# Fitting an antibody Fv to a DUF3310 domain-containing protein

The surface this antibody covers is a mostly helical face of a DUF3310 domain-containing protein. The helices expose a mix of nonpolar, polar and charged side chains, and the neighbouring loops complete the site.

Target: MSVDLVNNPPHYSAFGFESLELLEKVFNLMPEKNMIFYIGNALKYSIRSKFKGNEIQDLKKIEFYIKRCSKLISEDFKIFESKEIMCYLTKISEKDFKLFLLINDIIHFALNPSQRNYNAVENHIKKYIRERI

Starting Fv: VH: EVQLLESGGGLVQPGGSLRLSCAASGFTFSSYAMSWVRQAPGKGLEWVSAIYGRNGKTYYADSVKGRFTISRDNSKNTLYLQMNSLRAEDTAVYYCVKAKQPDTFYLTGPFDSWGRGTTVTVSS VL: QSVLTQPPSVSEAPGQRVTIACSGSSSNIGNLPVSWYQQLPGKAPTLLIYYSRLRASGVSDRFSGSKSGTSASLAISGLQSEDEADYYCAADDLSLNATVFGGGTKVTVL

Predicted complex (target, then binder):
């Protein structure tokens, strides 16, 4: 009994996958590698916010990290398809549809970092936070 | 405000060719994936082909691969479908359709704007 | 190949509720979002529902979408004569790299 499951505290997503799996697929496709730290943190806090008592603070951290991307916006980028990303997003949508919509906008911006997509995600984050106050 | 206007349909014999055009307005054309969807008389909808806005990547239904070529001219806000080696089963109304999300990173739908359609008839 | 399956027709009296089923597989509905289109007689289709549950702009809240497993459903409440149309579900398909449509469902208001 005692031998098989002496694990470190598990770090798993309640959505049925490890959040790092999704992050790595997003990072591999991002046209602006300089955004990786900011996007990674925005996604981490998005996924974490559902399961922590400091949801509003975590949501404001998302807004902070997305705003750091404003100086890194690029109109010269290439788009790659990833059906695997959408499969992970579908798992999120099964548990929290509104969170899925936010994360989808964050990833859409990460993969296509235009000014329009920046404005869309920033406005969405503001709306998402206001709905929880 | 979004408008999609197809043209170039007509009557053609089997083995013939047609080129469809779709004039687009009311949105930043270059940012949106565009598709052709067709509907045979009395039948349902069938996706035919898609082209992405910025990278120009193309996709085709198996039924049209090798015969149809989708293209776009972002400077003229125009989508094209070159149809070669036409067959009777290509007879349909062809719709120009716009993807809802700009700069999409996954497949082609959903389609939030549809043109009125242009009719292609392949008959001897 | 994965083909989305819909009943060919459904009918109900005005004011009633209808549901339209759409069955797919893990290569489409099971792992990807569903959209729904309305095609009025003689007209081009219009988008009703996207991301399985969201109404497109200007669409009445009488229309609602849902998804469970490899199936999706469109519901029309308070059925009105102007709802007589063909309704299509659609999703992208992972194995085909294409959008697939259901065969369509004709809604008749009795």
């Amino acid at each position: 009994m005692s031998v098989d499951l002496v694990n470190n505290p598990p770090h798993y997503s309640a959505f049925g996958f490890e959040s790092l799996e999704l992050l790595e697929k997003v990072f591999n496709l991002m046209p602006e590698k300089n955004m990786i730290f900011y996007i990674g943190n925005a996604l981490k806090y998005s996924i974490r916010s559902k399961f922590k008592g400091n949801e509003i603070q975590d949501l404001k951290k998302i807004e902070f990290y997305i705003k750091r991307c404003s100086k890194l916006i690029s109109e010269d980028f290439k788009i790659f398809e990833s059906k695997e990303i959408m499969c992970y997003l579908t798992k999120i949508s099964e548990k929290d549809f509104k969170l899925f919509l936010l994360i989808n906008d964050i990833i859409h911006f990460a993969l296509n970092p235009s000014q329009r997509n920046y404005n869309a995600v920033e406005n969405h984050i503001k709306k998402y936070i206001r709905e929880r106050i | 405000e979004v408008q999609l206007l197809e043209s170039g349909g007509g009557l053609v014999q089997p083995g013939g060719s047609l080129r469809l055009s779709c004039a687009a307005s009311g949105f930043t054309f270059s940012s949106y994936a565009m598709s052709w969807v067709r509907q045979a008389p009395g039948k349902g909808l069938e996706w035919v082909s898609a082209i992405y806005g910025r990278n120009g990547k193309t996709y085709y239904a198996d039924s049209v691969k090798g015969r149809f070529t989708i293209s776009r001219d972002n400077s003229k806000n125009t989508l094209y479908l070159q149809m070669n080696s036409l067959r009777a089963e290509d007879t349909a109304v062809y719709y120009c359709v716009k993807a809802k999300q700009p700069d999409t990173f996954y497949l082609t739908g959903p389609f939030d704007s549809w043109g009125r359609g242009t009719t292609v008839t392949v008959s001897s | 190949q994965s083909v989305l399956t819909q009943p060919p027709s459904v009918s109900e009296a005005p004011g009633q509720r209808v549901t339209i089923a759409c069955s797919g597989s893990s290569s489409n509905i099971g792992n990807l979002p569903v959209s729904w289109y309305q095609q009025l007689p003689g007209k081009a289709p219009t988008l009703l529902i996207y991301y399985s549950r969201l109404r497109a702009s200007g669409v009445s809240d009488r229309f609602s979408g849902s998804k469970s497993g490899t199936s999706a459903s469109l519901a029309i409440s308070g059925l009105q004569s102007e709802d007589e149309a063909d309704y299509y579900c659609a999703a992208d398909d992972l194995s085909l790299n294409a959008t697939v449509f259901g065969g369509g469902t004709k809604v008749t208001v009795l």

All structures and binding outcomes here are computed predictions, so experiments could tell a different story. Binder residues are marked HC (heavy chain) or LC (light chain), and residues without a chain label belong to the target. Numbering is sequential along each chain and follows no antibody scheme. Each round is built on the running best and compared with it.

## Along the helix from F97 to H108

In round 1, the LC L54D variant shows greatly reduced predicted binding. The original leucine, in CDR-H3's neighbouring light chain at CDR-L2, rests against F97 and L101. With aspartate there is no reliable model of the complex, so its contacts are unknown. The likely problem is a carboxylate pressed against nonpolar side chains, where it would lose water and find no partner. Leucine stays.

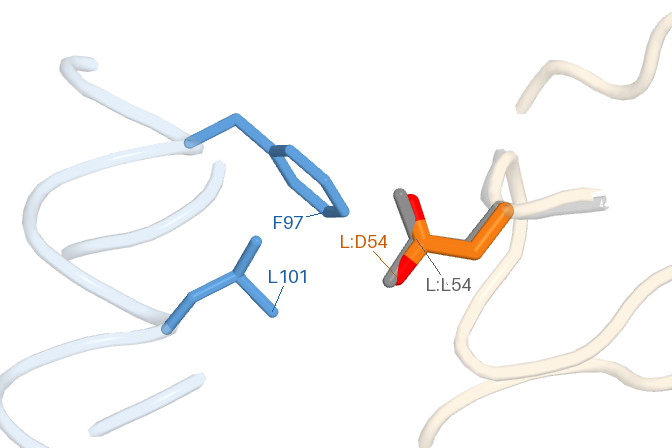
LC L54D laid onto the earlier design's pose near F97 and L101, with the old side chain gray, the new one orange and target residues blue. Each close-up shows one of several predicted models, with close polar atoms joined by dashes; only those that persist from model to model count as bonds in the text.

Round 2 tries HC Q101R, and predicted affinity improves over the running best. This CDR-H3 glutamine lies against H108 and hydrogen-bonds to it. Arginine still lies against the histidine and also forms a salt bridge with D105. Its long stem and positive tip seem well suited to a ring with an acid just beyond it. The change is carried forward.

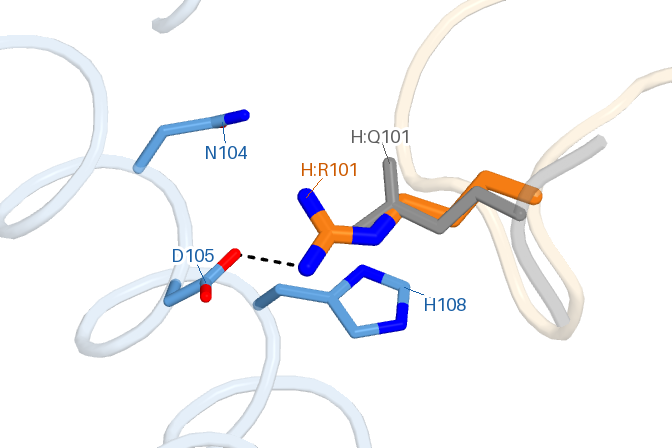
HC Q101R with N104, D105 and H108.

## Around H108 and its flanks

Round 3 combines HC S31Y, HC P102E and LC P33S, and the computed verdict is beneficial. In CDR-H1, HC S31 only grazes R116, whereas the tyrosine hydrogen-bonds to E75. In CDR-H3, HC P102 leans on R116 and bonds to H108 through its backbone. Glutamate instead makes a salt bridge with R116 and a hydrogen bond to S114. In CDR-L1, the serine gives up proline's contact with M86 and just brushes T90.

Nearby, HC Y32 gains a hydrogen bond to R116. The new polar pairings plausibly outweigh the lost packing, but no single change can take the credit. All three are carried forward.

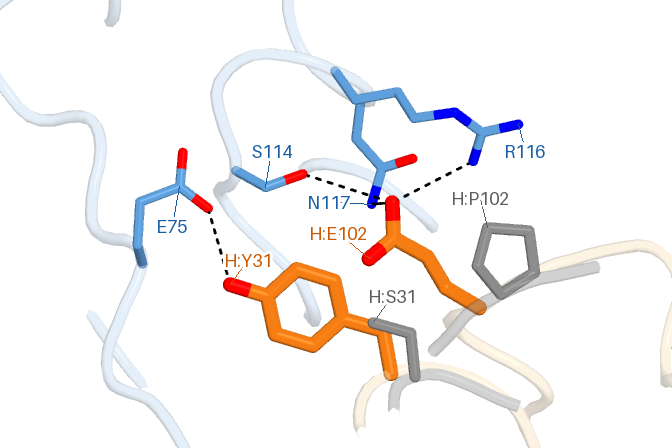
HC P102E and HC S31Y with E75, S114, R116 and N117.

Round 4 makes three changes: HC R101Q, HC F105S and LC Y51K. The predicted outcome is a steep decline in binding. In the running best, HC F105 in CDR-H3 nestles among I85, M86, L89, I107, H108 and L111. LC Y51 in CDR-L2 covers F97, F100 and L101 and hydrogen-bonds to N104. The variant removes both rings along with the arginine that pairs with D105. It yields no trustworthy bound structure, so the losses cannot be told apart, and the set is dropped.

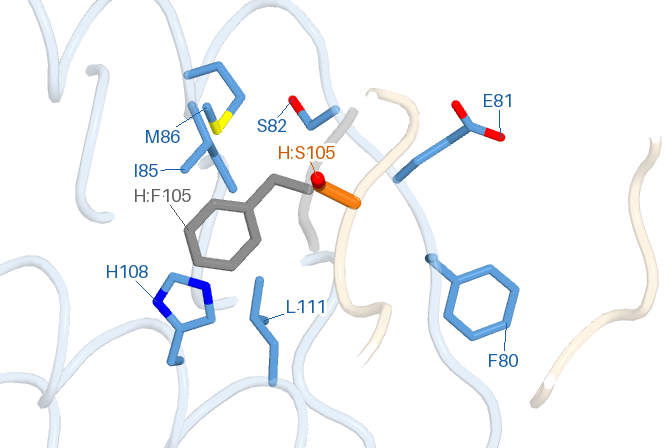
HC F105S laid onto the earlier design's pose, with S82, I85, M86, H108 and L111.

In round 5, HC R101Q alone shows greatly reduced predicted binding. Glutamine still engages H108, but the D105 salt bridge disappears, as does the backbone hydrogen bond between HC F105 and S82. This suggests that arginine helps seat the rest of CDR-H3, and it stays. Since this reversal is so costly by itself, round 4 cannot tell us what the two rings are worth.

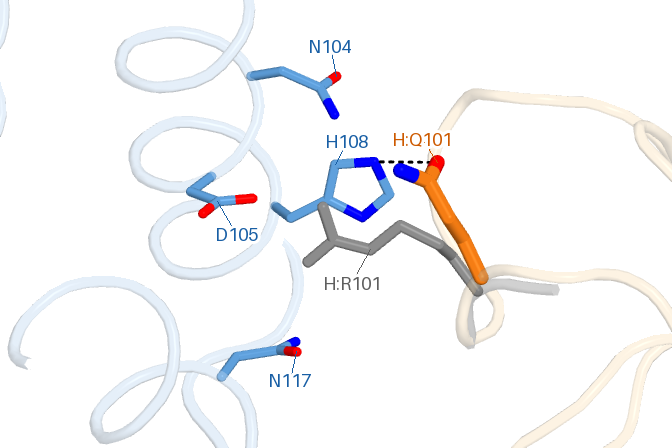
HC R101Q with N104, D105, H108 and N117.

With HC D103A in round 6, modelled affinity falls below the running best. This CDR-H3 aspartate fits against H108 and N112, bonding to the histidine through both side chain and backbone. Alanine only skims K78, I79 and N112. A methyl group cannot replace the carboxylate's hydrogen bonding, which probably explains the loss. Aspartate is kept.

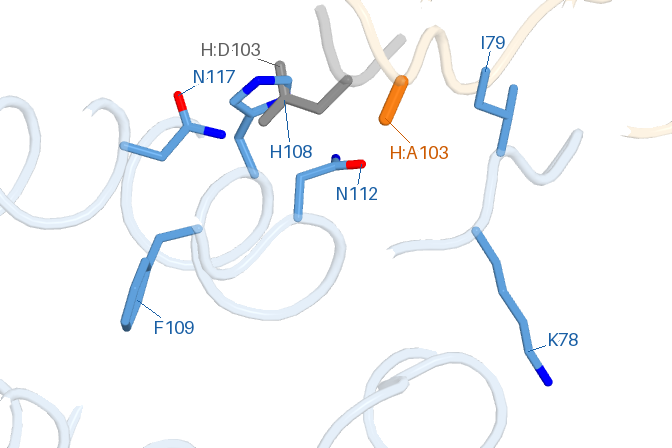
HC D103A with K78, I79, H108 and N112.

## The M86 and F97 patches and the E81 loop

Round 7 tests LC S33F, and the computed verdict is favorable. Where serine hardly reaches T90, phenylalanine spreads across M86, T90, S93 and F100. The ring appears to fill a largely nonpolar space that serine leaves open. The gain comes even though HC N55 loses its hydrogen bond to the I79 backbone, and LC F33 joins the running best.

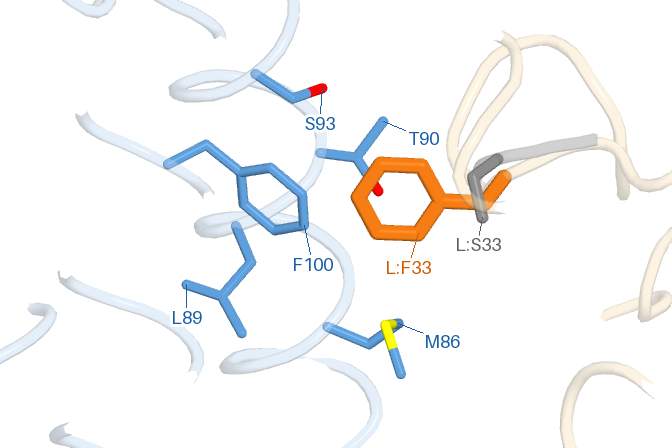
LC S33F with M86, L89, T90, S93 and F100.

The change in round 8 is HC Y52R, and predicted binding stays about the same. This CDR-H2 tyrosine lies against E81 and hydrogen-bonds to it, while arginine makes a salt bridge with the same residue. Elsewhere HC T104 and HC Y106 gain hydrogen bonds, but LC F33 slips off M86. One polar pairing may simply be replacing another of similar value. Tyrosine stays.

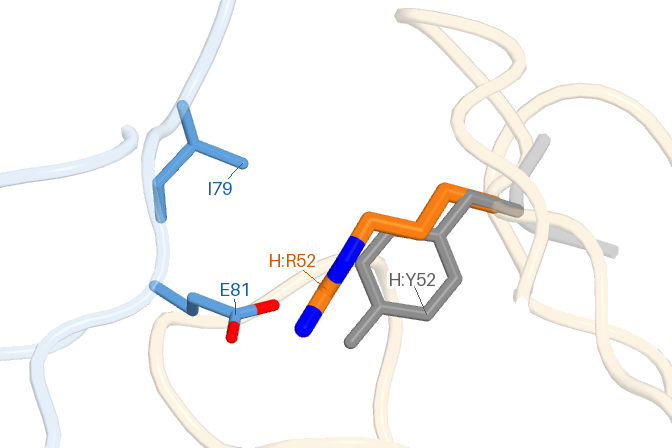
HC Y52R with I79 and E81.

In round 9, the LC L54P variant shows reduced predicted binding. Both leucine and proline touch F97, so the local contact does not explain the drop. Proline restricts the backbone and may reshape CDR-L2. That would fit the loss of a salt bridge between framework residue LC K67 and E94, although some hydrogen bonds are gained on the heavy-chain side. Leucine is retained.

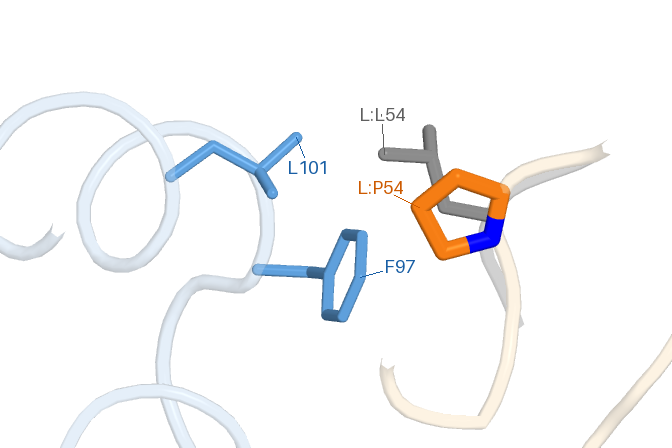
LC L54P with F97 and L101.

Round 10 brings HC R54Y, LC F33Y and LC L94E together, and expected affinity is diminished. HC R54 in CDR-H2 hydrogen-bonds to the E75 backbone and lies along F77 and I79. Tyrosine keeps that packing and adds K78, but loses the bond. LC Y33 covers much the same patch as phenylalanine, trading S93 for L89. In CDR-L3, glutamate touches K83 as leucine does, with no salt bridge despite the opposite charges. The lost backbone bond is one possible cause, but nothing here isolates it. None of the changes is kept.

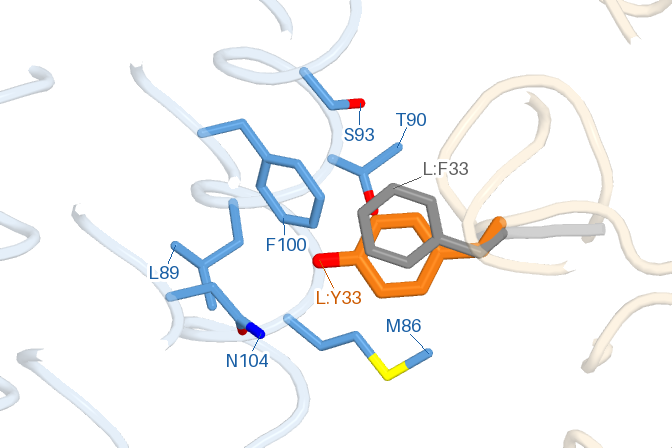
LC F33Y with M86, L89, T90, S93 and F100.

## The surface facing CDR-H3 and its neighbours

For HC Y106R in round 11, the computed verdict is detrimental. The CDR-H3 tyrosine rests on K83, whereas arginine settles against M86. HC D103 and HC F105 both lose their packing against H108, and the LC K67 salt bridge with E94 goes too. A positive side chain may be unwelcome beside K83, unsettling the loop as it moves away. Tyrosine stays.

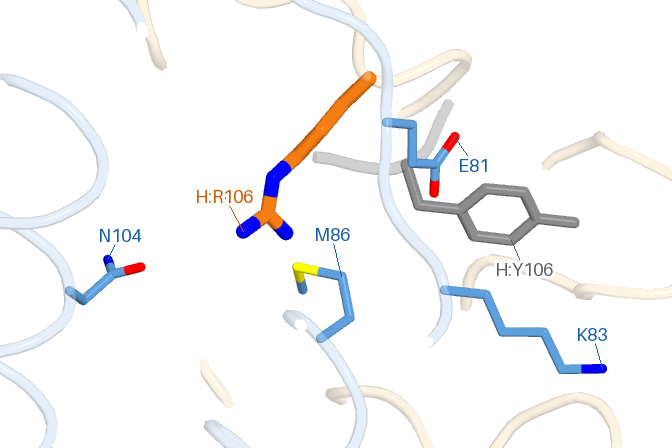
HC Y106R with E81, K83, M86 and N104.

Round 12 introduces HC R101Y, and the outcome is a decline in predicted binding. Arginine pairs with D105 while lying against H108 and hydrogen-bonding to it. Tyrosine makes only glancing contact with H108 and has no charge to offer D105. Together with the glutamine results, this suggests that neither bulk nor a neutral polar group replaces arginine, which is kept.

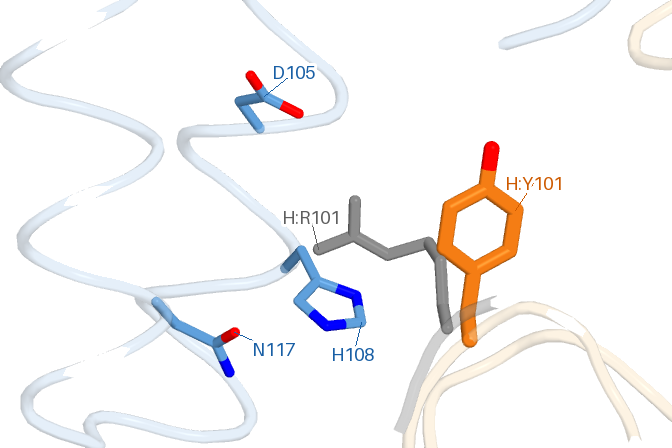
HC R101Y with D105, H108 and N117.

In round 13, the LC N31T variant shows essentially unchanged predicted binding. This CDR-L1 position hydrogen-bonds to T90 through its backbone, which probably explains why either side chain serves. Threonine adds contact with C87 to no clear benefit, so the running best keeps asparagine.

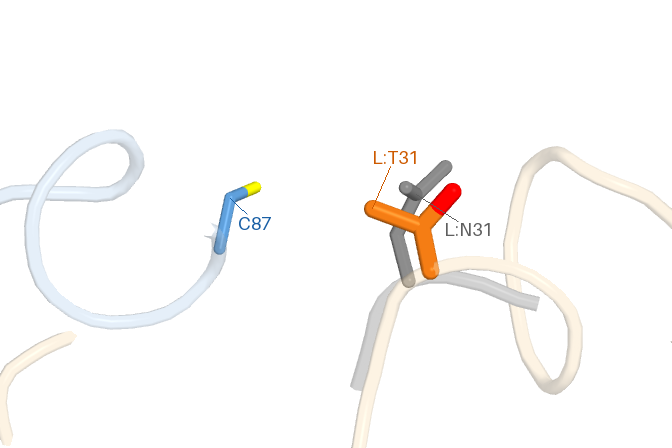
LC N31T with C87.

Round 14 groups HC Y52R, HC T104S and HC G109A, and modelled affinity holds about level. This time the arginine does not take over tyrosine's contact with E81 and merely grazes I79. In CDR-H3, threonine and serine both sit at the fringe of F80 and H108, and neither HC G109 nor its replacement has a lasting target contact. Unless the changes offset one another, the bond from HC Y52 to E81 looks dispensable. The running best is unchanged.

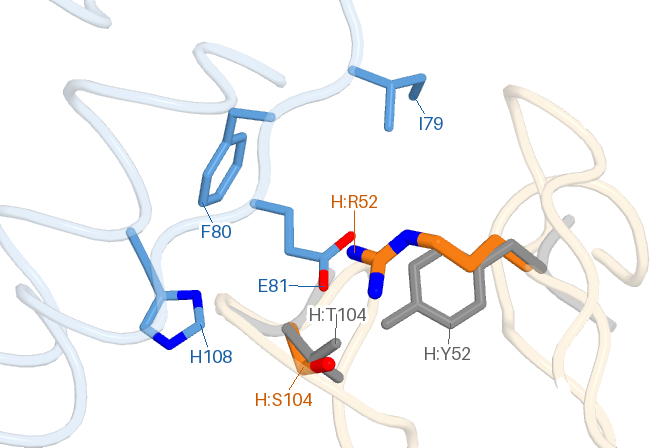
HC Y52R and HC T104S with I79, F80, E81 and H108.

Round 15 tests HC R101K, LC R53Y and LC L94F, and the computed verdict is strongly detrimental. Lysine keeps the D105 salt bridge and still touches H108, but lacks arginine's hydrogen bond to it. LC Y53 in CDR-L2 meets F97 as the arginine there does, and LC F94 stays on K83 while adding a backbone hydrogen bond. HC D103 and HC F105 lose their packing against H108.

These modest shifts do not fully explain so large a drop. Arginine's broad, flat tip may matter beside H108, but either light-chain change could also be responsible. All three are discarded.

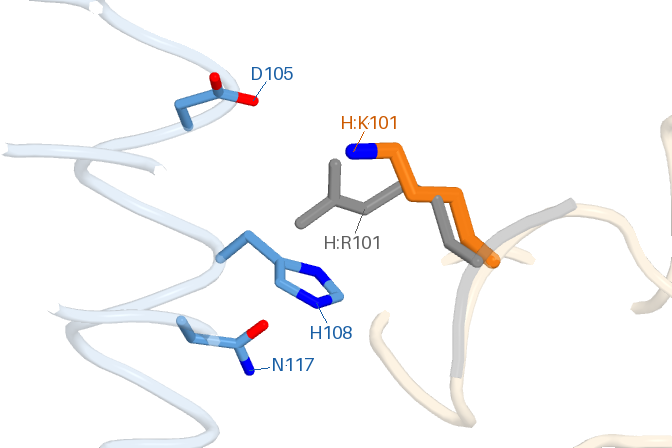
HC R101K with D105, H108 and N117.

## Beside T90 and I79

The change in round 16 is LC F33Y alone, with no appreciable effect on predicted binding. Tyrosine keeps the contacts with M86, T90 and F100 and loses the one with S93. The shared ring seems to be what counts, which points to the other two changes, or the combination, as the trouble in round 10. Phenylalanine stays.

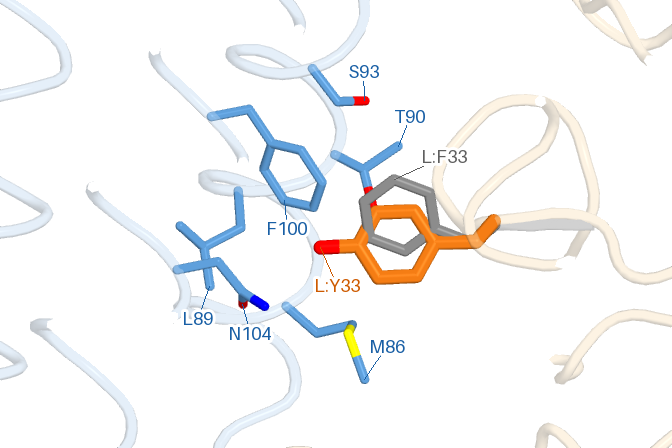
LC F33Y with M86, T90, S93 and F100.

In round 17, the HC N55F variant shows about the same predicted binding as the running best. This CDR-H2 asparagine now scarcely meets I79, and phenylalanine only brushes K78. A large ring presumably adds little when it has no surface to settle against. The change is not kept.

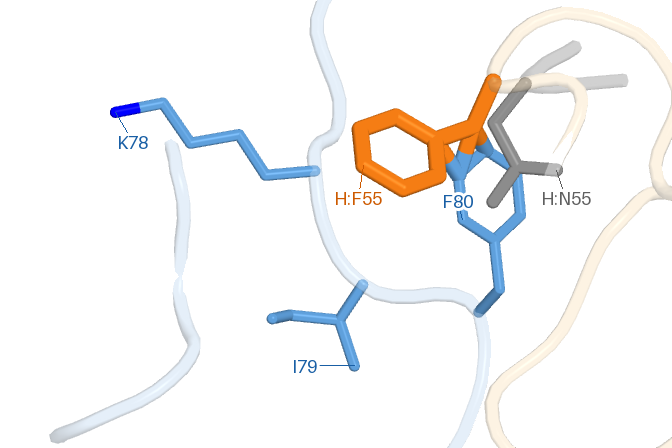
HC N55F with K78, I79 and F80.

## The interface as a whole

The overall best is the design from round 7, which differs from the start by HC S31Y, HC Q101R, HC P102E and LC P33F. It is predicted to bind far better than the starting Fv, and its interface is modelled with confidence.

Final Fv: VH: EVQLLESGGGLVQPGGSLRLSCAASGFTFSYYAMSWVRQAPGKGLEWVSAIYGRNGKTYYADSVKGRFTISRDNSKNTLYLQMNSLRAEDTAVYYCVKAKREDTFYLTGPFDSWGRGTTVTVSS VL: QSVLTQPPSVSEAPGQRVTIACSGSSSNIGNLFVSWYQQLPGKAPTLLIYYSRLRASGVSDRFSGSKSGTSASLAISGLQSEDEADYYCAADDLSLNATVFGGGTKVTVL

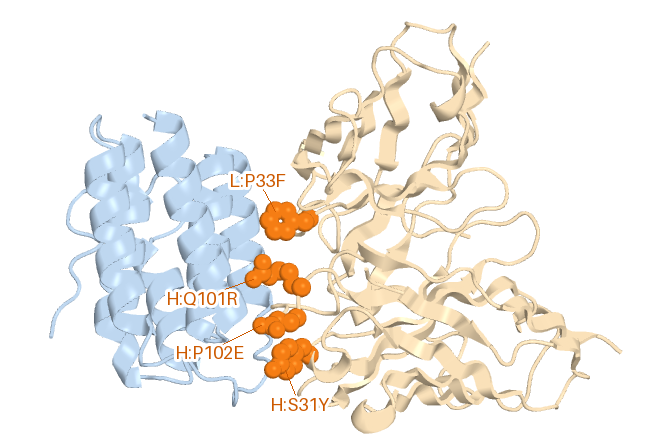
The whole final complex, with the target pale blue, the binder pale orange and side chains that differ from the start as orange spheres.

The predictions favor a CDR-H3 that matches the polar groups around H108. The clearest cases are HC R101, which reaches both D105 and H108, and HC D103, which hydrogen-bonds to the histidine. HC E102 pairs with R116, although its benefit is seen only as part of a group of changes.

On the nonpolar surface, they favor an aromatic ring at LC 33, either phenylalanine or tyrosine, over M86, T90 and F100, and leucine at LC 54 beside F97. HC F105 and LC Y51 also look worth preserving for their broad contacts, though neither is tested alone. HC 52, HC 55 and LC 31 tolerate the replacements tried without gaining from them.

The predictions argue against aspartate or proline at LC 54, glutamine or tyrosine at HC 101, alanine at HC 103, and arginine in place of the HC 106 tyrosine next to K83.